# Reading the interface between a nanobody and a glycoside hydrolase

The target was a glycoside hydrolase from a Lentisphaerota bacterium, possibly just one domain of it. The site was a patch of strands and loops mixing hydrophobic and polar side chains with exposed backbone. The binder was a nanobody (VHH).

Target sequence: MNKKEKSTKVVKSTRSSTKEGAAVKKKRHVFFIQAETGSTVSVAGSFNDWKPNDKIMKDKNGEGTFQCTVLLAPGSYQYKFCINETWCIDPNNPKFTPNDMGTLNSVLDIE

Starting nanobody: QVQLVESGGGSVQAGGSLRLSCAASGVTRGLEEIGWFRQAPGKQREFVAAIISLTRKPYYADSVKGRFTITRDNAKNTMYLQMDSLKPEDTAVYYCNAVKFQTEGDYPPYWGQGTQVTVSS

Folding the sequences together gives this model.
Amino acid sequence: MNKKEKSTKVVKSTRSSTKEGAAVKKKRHVFFIQAETGSTVSVAGSFNDWKPNDKIMKDKNGEGTFQCTVLLAPGSYQYKFCINETWCIDPNNPKFTPNDMGTLNSVLDIE
Amino acid sequence: QVQLVESGGGSVQAGGSLRLSCAASGVTRGLEEIGWFRQAPGKQREFVAAIISLTRKPYYADSVKGRFTITRDNAKNTMYLQMDSLKPEDTAVYYCNAVKFQTEGDYPPYWGQGTQVTVSS
């Protein structure tokens, strides 16, 4: 009847949690953007603390289609691309939001 | 540093047109996003339009889409906002802004001092 890893009503031990974890509800999302072949491209946003050199995007086919895949829990995220150190919002995403600093960010909703 | 100076504001009747200019001077290399915001009396400043330097793609608030056109003349370091079919609701102070984002340091947005647009019925 009781149980340990679970922890009972009150909670503590169960990890089970395994759950909260990101692993429970994260979904695969692919970012992409067209840029000149040979460019250095990354994506930064609320999911990676806006770190510009963290999520590097690759042009696997040499055709200028840069992509990377991230796992994201459900929620709303803001992001921009950085192409050769120049920032821009996603031209293929019509959803954007202005902010108090006078800039635009692209918006991604993961359901 | 970058300085931005707006011009072209004024008074016009509803249905009329105005063209705003935003001239940039100083160290203008690296401006990544350039745009317009406006603030009417008693309201918060709201986004109007922007153009992204890399893609040259314009973006508009729903309230002005189809009536306003943003363009940029890189040779003159000047951005324009053509405002057609003006309505009294477009009355506001219009501010241009420009932003640089660089990996070695974020810079604050640059703002102009504003130009008044008044649209009367």
């Amino acid at each position: 009847m009781n149980k340990k890893e679970k922890s009972t009503k009150v909670v503590k031990s169960t990890r089970s949690s395994t759950k909260e974890g990101a692993a429970v509800k994260k979904k695969r999302h692919v970012f992409f953007i067209q840029a000149e072949t040979g460019s250095t491209v990354s994506v930064a946003g609320s999911f990676n603390d806006w770190k510009p050199n963290d999520k590097i995007m690759k042009d696997k086919n040499g055709e200028g289609t840069f992509q990377c895949t991230v796992l994201l829990a459900p929620g709303s995220y803001q992001y921009k691309f950085c192409i050769n150190e120049t920032w821009c919002i996603d031209p293929n995403n019509p959803k954007f939001t202005p902010n108090d600093m006078g800039t635009l960010n692209s918006v991604l909703d993961i359901e | 540093q970058v300085q931005l100076v707006e011009s072209g504001g004024g008074s016009v009747q509803a249905g009329g047109s105005l063209r705003l200019s935003c001239a940039a001077s100083g160290v203008t290399r690296g401006l990544e996003e350039i745009g317009w915001f406006r603030q009417a009396p008693g309201k918060q400043r709201e986004f109007v339009a922007a153009i992204i330097s890399l893609t040259r793609k314009p973006y508009y608030a729903d309230s002005v889409k189809g009536r306003f056109t943003i363009t940029r003349d890189n040779a003159k370091n000047t951005m324009y906002l053509q405002m057609d079919s003006l309505k009294p609701e477009d009355t506001a102070v219009y501010y241009c802004n420009a932003v640089k984002f660089q990996t070695e340091g974020d810079y604050p947005p640059y703002w102009g001092q504003g130009t008044q647009v008044t649209v009367s019925s």

Residues are numbered sequentially along each chain, without an antibody numbering scheme. Every structure and binding effect here is a model prediction, and experiments might show otherwise. Each variant was made from, and compared with, the best design so far, called the template.

## 1. K57W

The binder was changed by K57W, and predicted binding was severely impaired. In CDR2, K57 had rested against the target's P91 and hydrogen-bonded to its backbone. The variant could not be placed reliably, perhaps because a rigid indole cannot reach a carbonyl as a flexible lysine can.

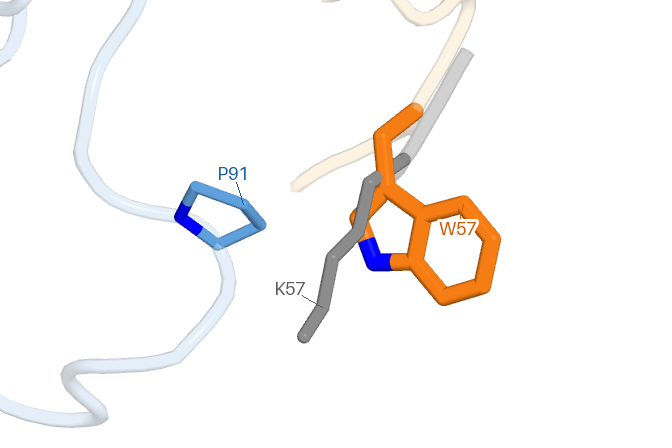
K57W near the target's P91, with the old side chain gray, the new one orange and target residues blue. In every panel, a dashed line is a polar contact in that particular model; the text follows the consensus of the predictions, so the two can differ.

## 2. E32M

E32M rendered the binder far less potent in the model. This CDR1 glutamate had touched the target's T86 and hydrogen-bonded to the backbone of W87. Methionine keeps the length but lacks the carboxylate, which may explain why no credible complex emerged.

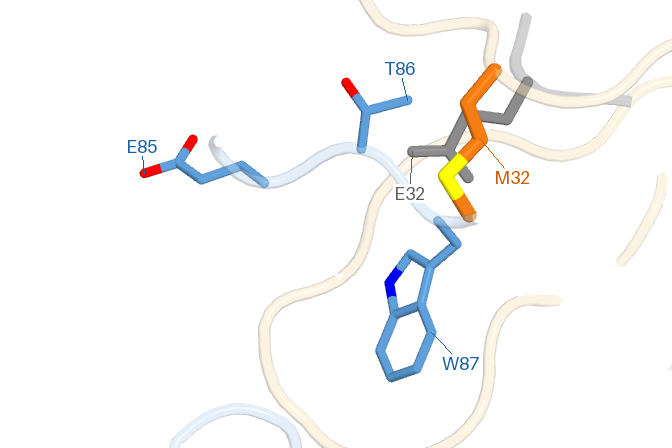
E32M beside the target's E85, T86 and W87.

## 3. P109F

Predicted binding with P109F worsened. The CDR3 proline had only grazed the target's M101. Phenylalanine reached the target's K6 instead, while the binder's I52 lost contact with the target's I89. Proline restricts the backbone, so its removal may have loosened the loop.

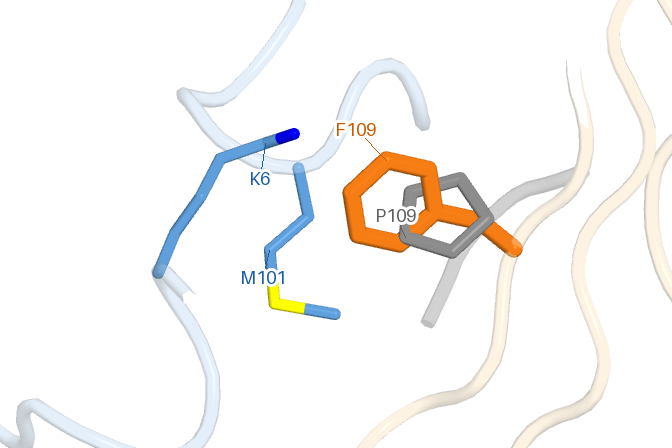
P109F with the target's K6 and M101, the old binder overlaid on the new pose.

## 4. Y59S

The Y59S variant was predicted to be a much worse binder than the template. In CDR2, Y59 had covered the target's I89, F96 and L104. No dependable pose was found with serine, which is probably too small and polar for that hydrophobic patch.

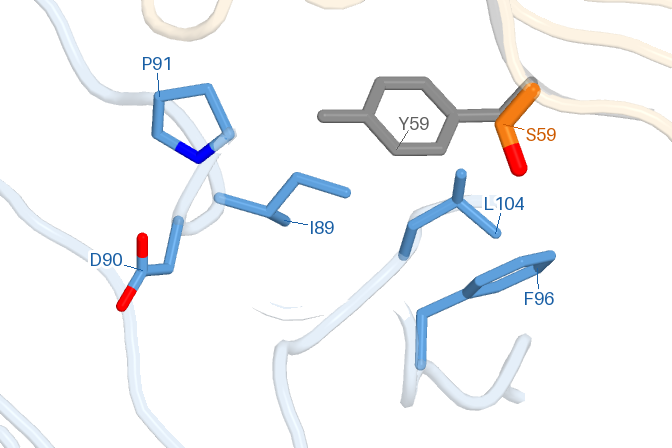
Y59S laid onto the earlier pose, near the target's I89, F96 and L104.

## 5. I52N/L54A/K57R/F101L

The combination I52N/L54A/K57R/F101L had no net effect on predicted binding. In CDR2, N52 kept the target's C88 but traded I89 for a hydrogen bond to the W87 backbone. A54 still touched the target's I83 and T86, and R57 preserved the P91 contacts while adding a hydrogen bond to N92. In CDR3, L101 met the target's T86 instead of W87.

The binder shifted, and its E33 lost a salt bridge to the target's K80 and a hydrogen bond to the L104 backbone. Gains and losses may have cancelled, and the template stayed.

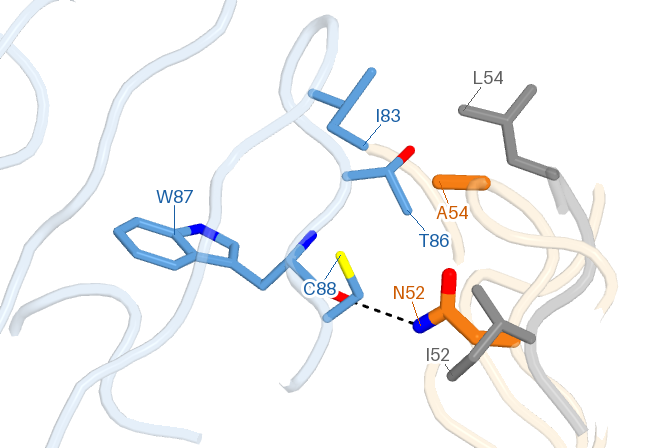
I52N and L54A with the target's I83, T86, W87 and C88, the old binder overlaid on the new pose.

## 6. F101Y

F101Y made the binder more potent in the model and was carried forward. The ring stayed against the target's W87, and tyrosine added a hydrogen bond to the target's K80. That bond plausibly outweighed the lost contact between the binder's I52 and the target's I89.

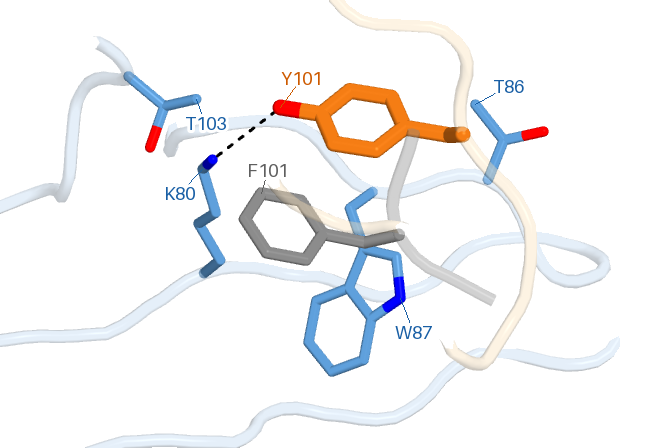
F101Y among the target's K80, T86, W87 and T103.

## 7. E33W

Computed binding with E33W worsened sharply. In CDR1, E33 had paired with the target's K80, lain against T103 and L104, and hydrogen-bonded to the L104 backbone. Tryptophan is bulky and uncharged, a likely reason the variant found no convincing placement.

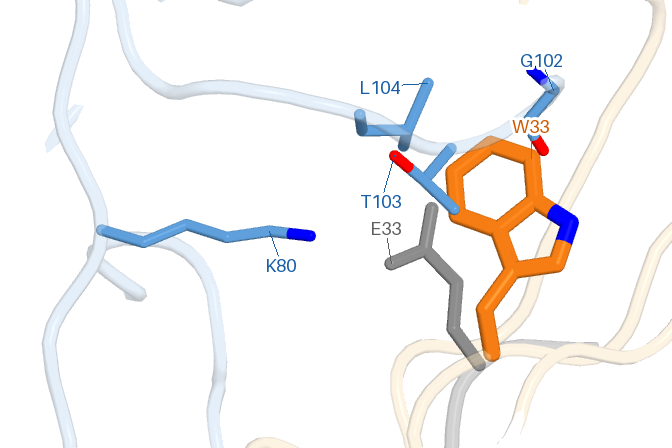
E33W laid onto the earlier pose, near the target's K80, T103 and L104.

## 8. L54D/Y59R/Y101R/Y107M

The L54D/Y59R/Y101R/Y107M variant was a far worse predicted binder than the template and had no reliable pose. Charges replaced L54, which had touched the target's I83 and C88, and Y59, which had covered the hydrophobic patch. R101 brought positive charge where tyrosine had bonded to the target's K80, while Y107 in CDR3 had merely brushed the target's M101. Misplaced charge was a plausible cause, but no single mutation could be blamed.

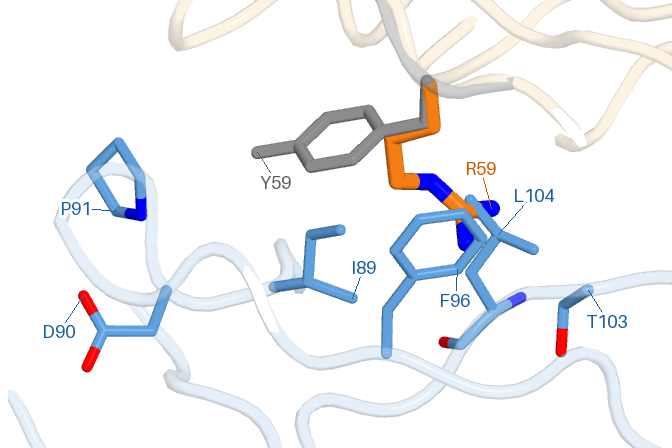
Y59R laid onto the earlier pose, near the target's I89, F96 and L104.

## 9. T103G

The binder was changed by T103G, and predicted binding was enhanced, giving a new template. This CDR3 threonine had only skimmed the target's E85 and W87, and glycine made no lasting contact. The contacts did not explain the gain, though glycine may have let the loop bend more comfortably.

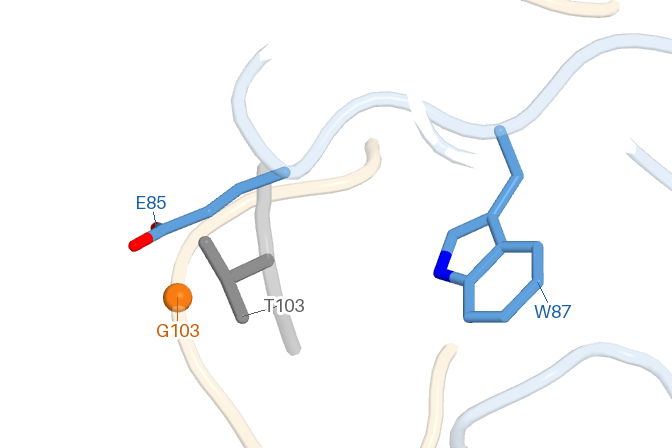
The binder's T103G near the target's E85 and W87.

## 10. Y107F

Y107F left the binder less potent in the model. Tyrosine had lightly touched the target's S7, T8 and W87, whereas phenylalanine grazed M101 in a shifted pose. Such faint contacts offered no clear explanation.

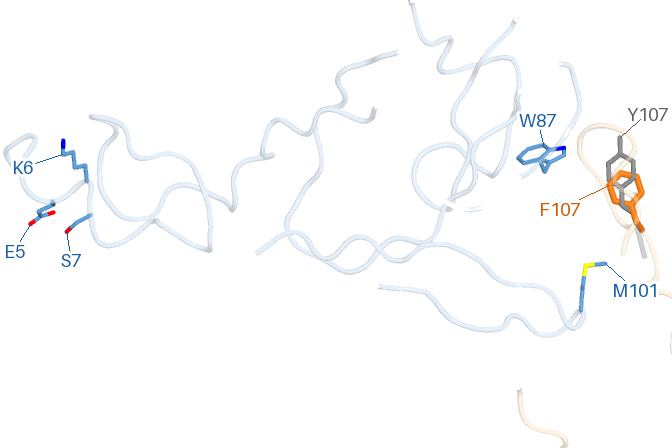
Y107F with the target's S7, W87 and M101.

## 11. P109A

Predicted binding with P109A declined. In this template the proline sat against the target's M101, which alanine hardly reached. The binder moved, its E32 exchanging the target's T86 for W87. With both a larger and a smaller replacement disfavored, proline's hold on loop shape seemed to matter.

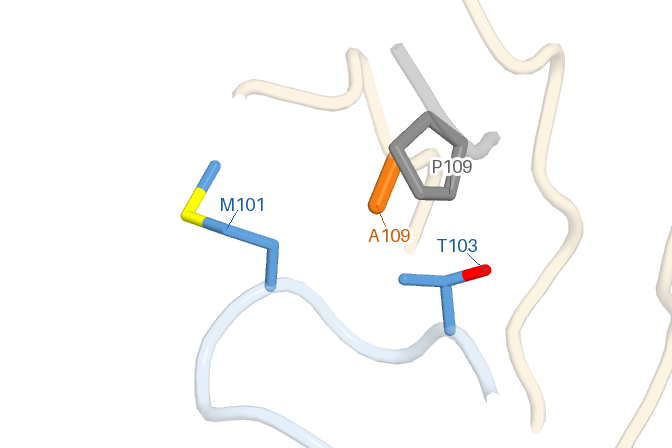
P109A beside the target's M101 and T103.

## 12. E104P

The E104P variant was expected to bind less well than the template. The CDR3 glutamate had made no consistent contact, whereas proline met the target's W50, P52 and W87. However, the pose shifted and the binder's framework W111 left the target's G102, so the new contacts may have come at the expense of the overall fit.

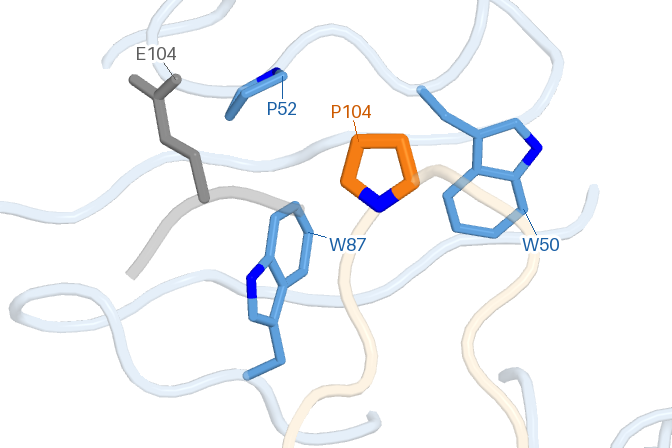
E104P with the target's W50, P52 and W87, the old binder overlaid on the new pose.

## 13. K57V

The mutation K57V brought a large impairment in predicted binding. Valine scarcely reached the target's P91, and the hydrogen bond to its backbone disappeared. Together with the tryptophan and arginine variants, this suggested a need for a long, flexible hydrogen-bond donor.

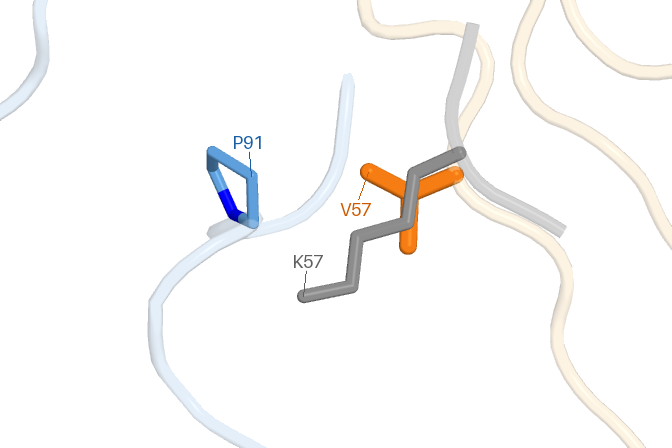
K57V next to the target's P91.

## 14. L54A

L54A rendered the binder much less potent in the model, with no trustworthy pose. Leucine had lain against the target's I83 and C88, and a methyl group probably covered too little of them. Alanine had been tolerated in variant 5, but with different neighbors and a shifted pose.

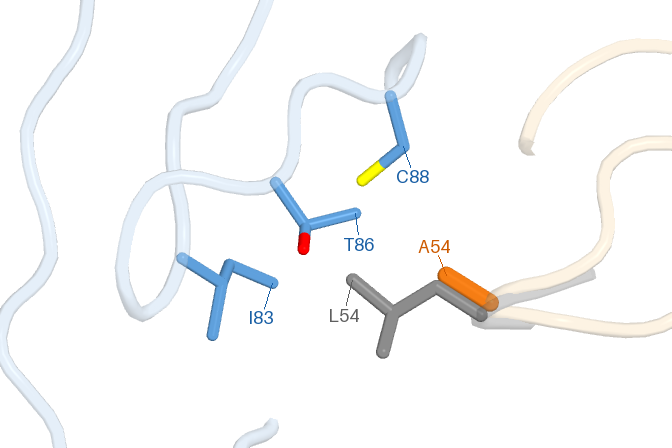
L54A facing the target's I83, T86 and C88.

## 15. L54V

Computed binding with L54V fell steeply. Valine touched the target's T86 and C88 but lost I83, and new contacts from the binder's E32 and I52 did not compensate. In this template, reach seemed to matter more than hydrophobicity alone.

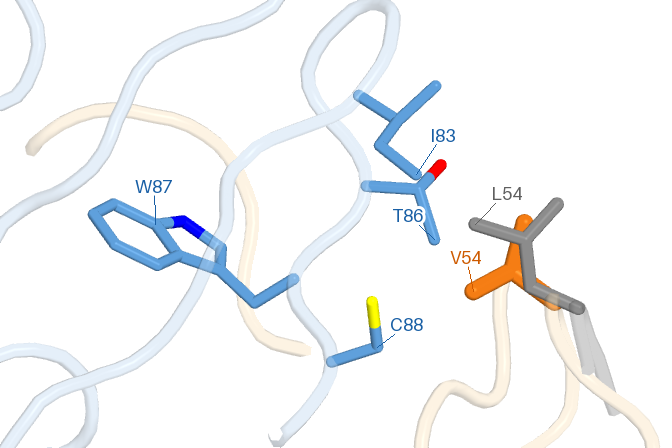
L54V among the target's I83, T86, W87 and C88.

## 16. I52L/Y59F/V99I/Y107W

The I52L/Y59F/V99I/Y107W variant was predicted to be far worse than the template, and its placement was uncertain. I52 had grazed the target's C88 and I89, Y59 had covered I89, F96 and L104, V99 in CDR3 had touched the target's T103, and Y107 had made only glancing contacts. Each swap was chemically conservative, so altered shape may have been the problem, but none was tested alone.

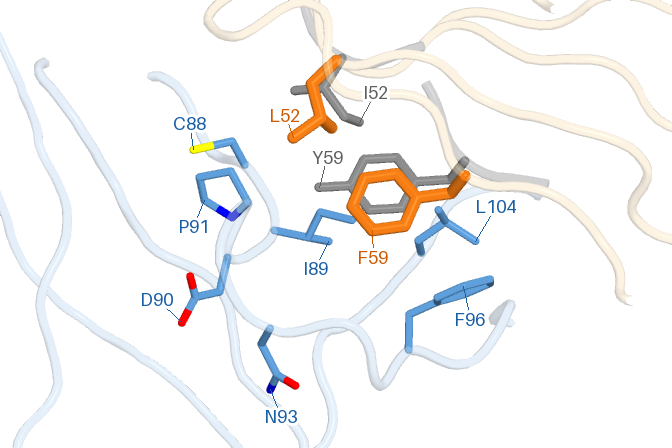
Y59F and I52L near the target's C88, I89, F96 and L104.

## 17. G105L

The binder was changed by G105L, which enhanced predicted binding and was kept. The CDR3 glycine had barely met the target's E5 and K6, whereas leucine nestled against W50, K80 and W87. The binder's G103 also gained hydrogen bonds through its backbone to the target's E85 and W87. Covering the tryptophans with a nonpolar side chain probably helped seat the loop.

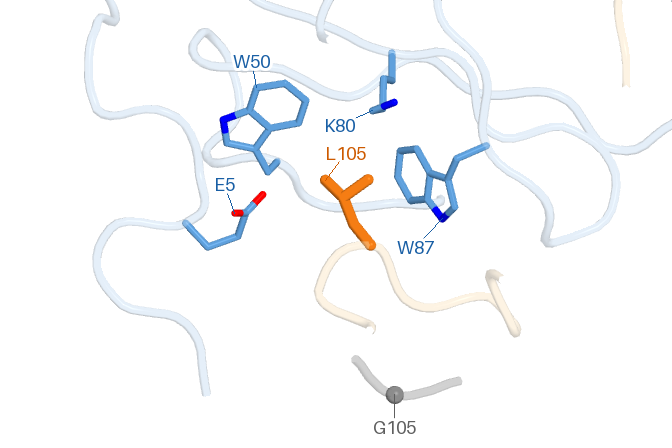
G105L with the target's W50, K80 and W87, the old binder overlaid on the new pose.

## 18. Y101F/E104P/Y107F/P108T

Y101F/E104P/Y107F/P108T made the binder more potent in the model and became the template. F101 gave up the hydrogen bond to the target's K80 but lay against K80, W87 and T103. P104 settled on the target's W50 and W87, F107 met its M101 and T103, and T108 lost proline's faint touch on M101. The binder's framework R45 gained a hydrogen bond to the target's D100 backbone, while G103 lost its bonds.

E104P and Y107F had each been unfavorable alone, and Y101F undid an earlier gain. L105 may have changed what suited the loop, but the credit belonged to the whole set.

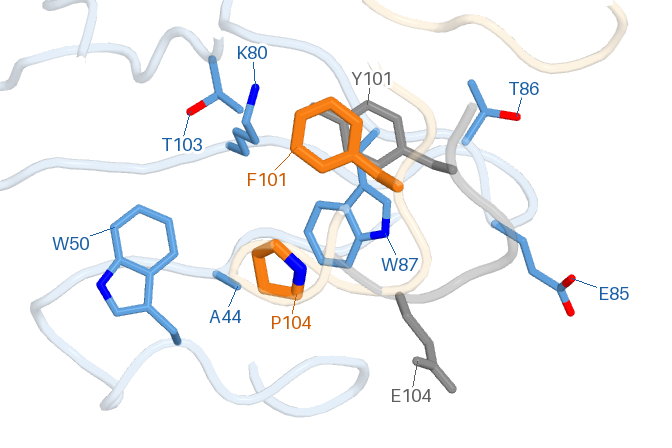
Y101F and E104P near the target's W50, K80, W87 and T103.

## 19. L54K

Predicted binding with L54K held, and the template retained leucine. Lysine touched the same target residues, I83, T86 and C88. Its long hydrocarbon stem could presumably stand in for leucine, unlike the shorter alanine and valine.

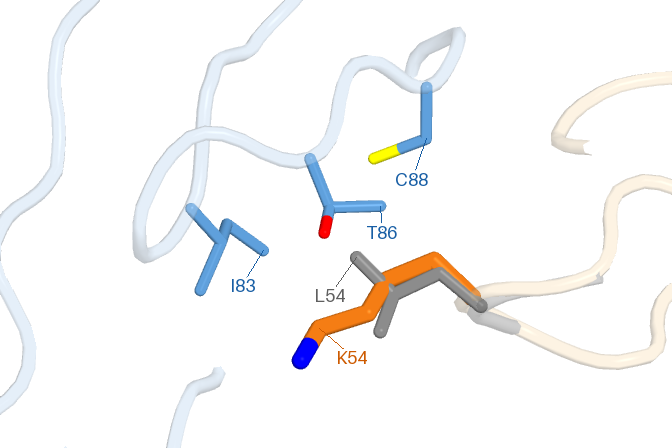
L54K against the target's I83, T86 and C88.

## What the predictions favored

The best design was variant 18, which had a confidently modelled interface and far better predicted binding than the start. Its net mutations, T103G/E104P/G105L/Y107F/P108T, all lay in CDR3.

Final nanobody: QVQLVESGGGSVQAGGSLRLSCAASGVTRGLEEIGWFRQAPGKQREFVAAIISLTRKPYYADSVKGRFTITRDNAKNTMYLQMDSLKPEDTAVYYCNAVKFQGPLDFTPYWGQGTQVTVSS

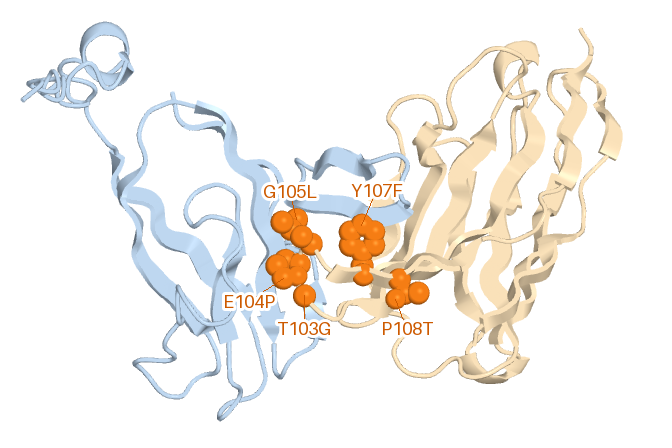
The final complex, with the target pale blue, the binder pale orange and side chains that differ from the start as orange spheres.

The predictions favored acidic residues at binder positions 32 and 33, facing the target's W87 backbone and K80, and a long donor at 57 for the P91 backbone. They favored tyrosine at 59 over the target's I89, F96 and L104, and a side chain at 54 long enough to span I83 and C88. The binder's F37, F47, N97 and W111 also supported the interface but were never varied.

In CDR3, the model preferred an aromatic ring at 101 against the target's W87, glycine at 103, leucine at 105 toward W50 and proline at 109. P104 and F107 were favored only in combination. The changes to avoid were stripping the polar groups from 32, 33 or 57, shortening 54 or 59 on their own, and replacing the proline at 109.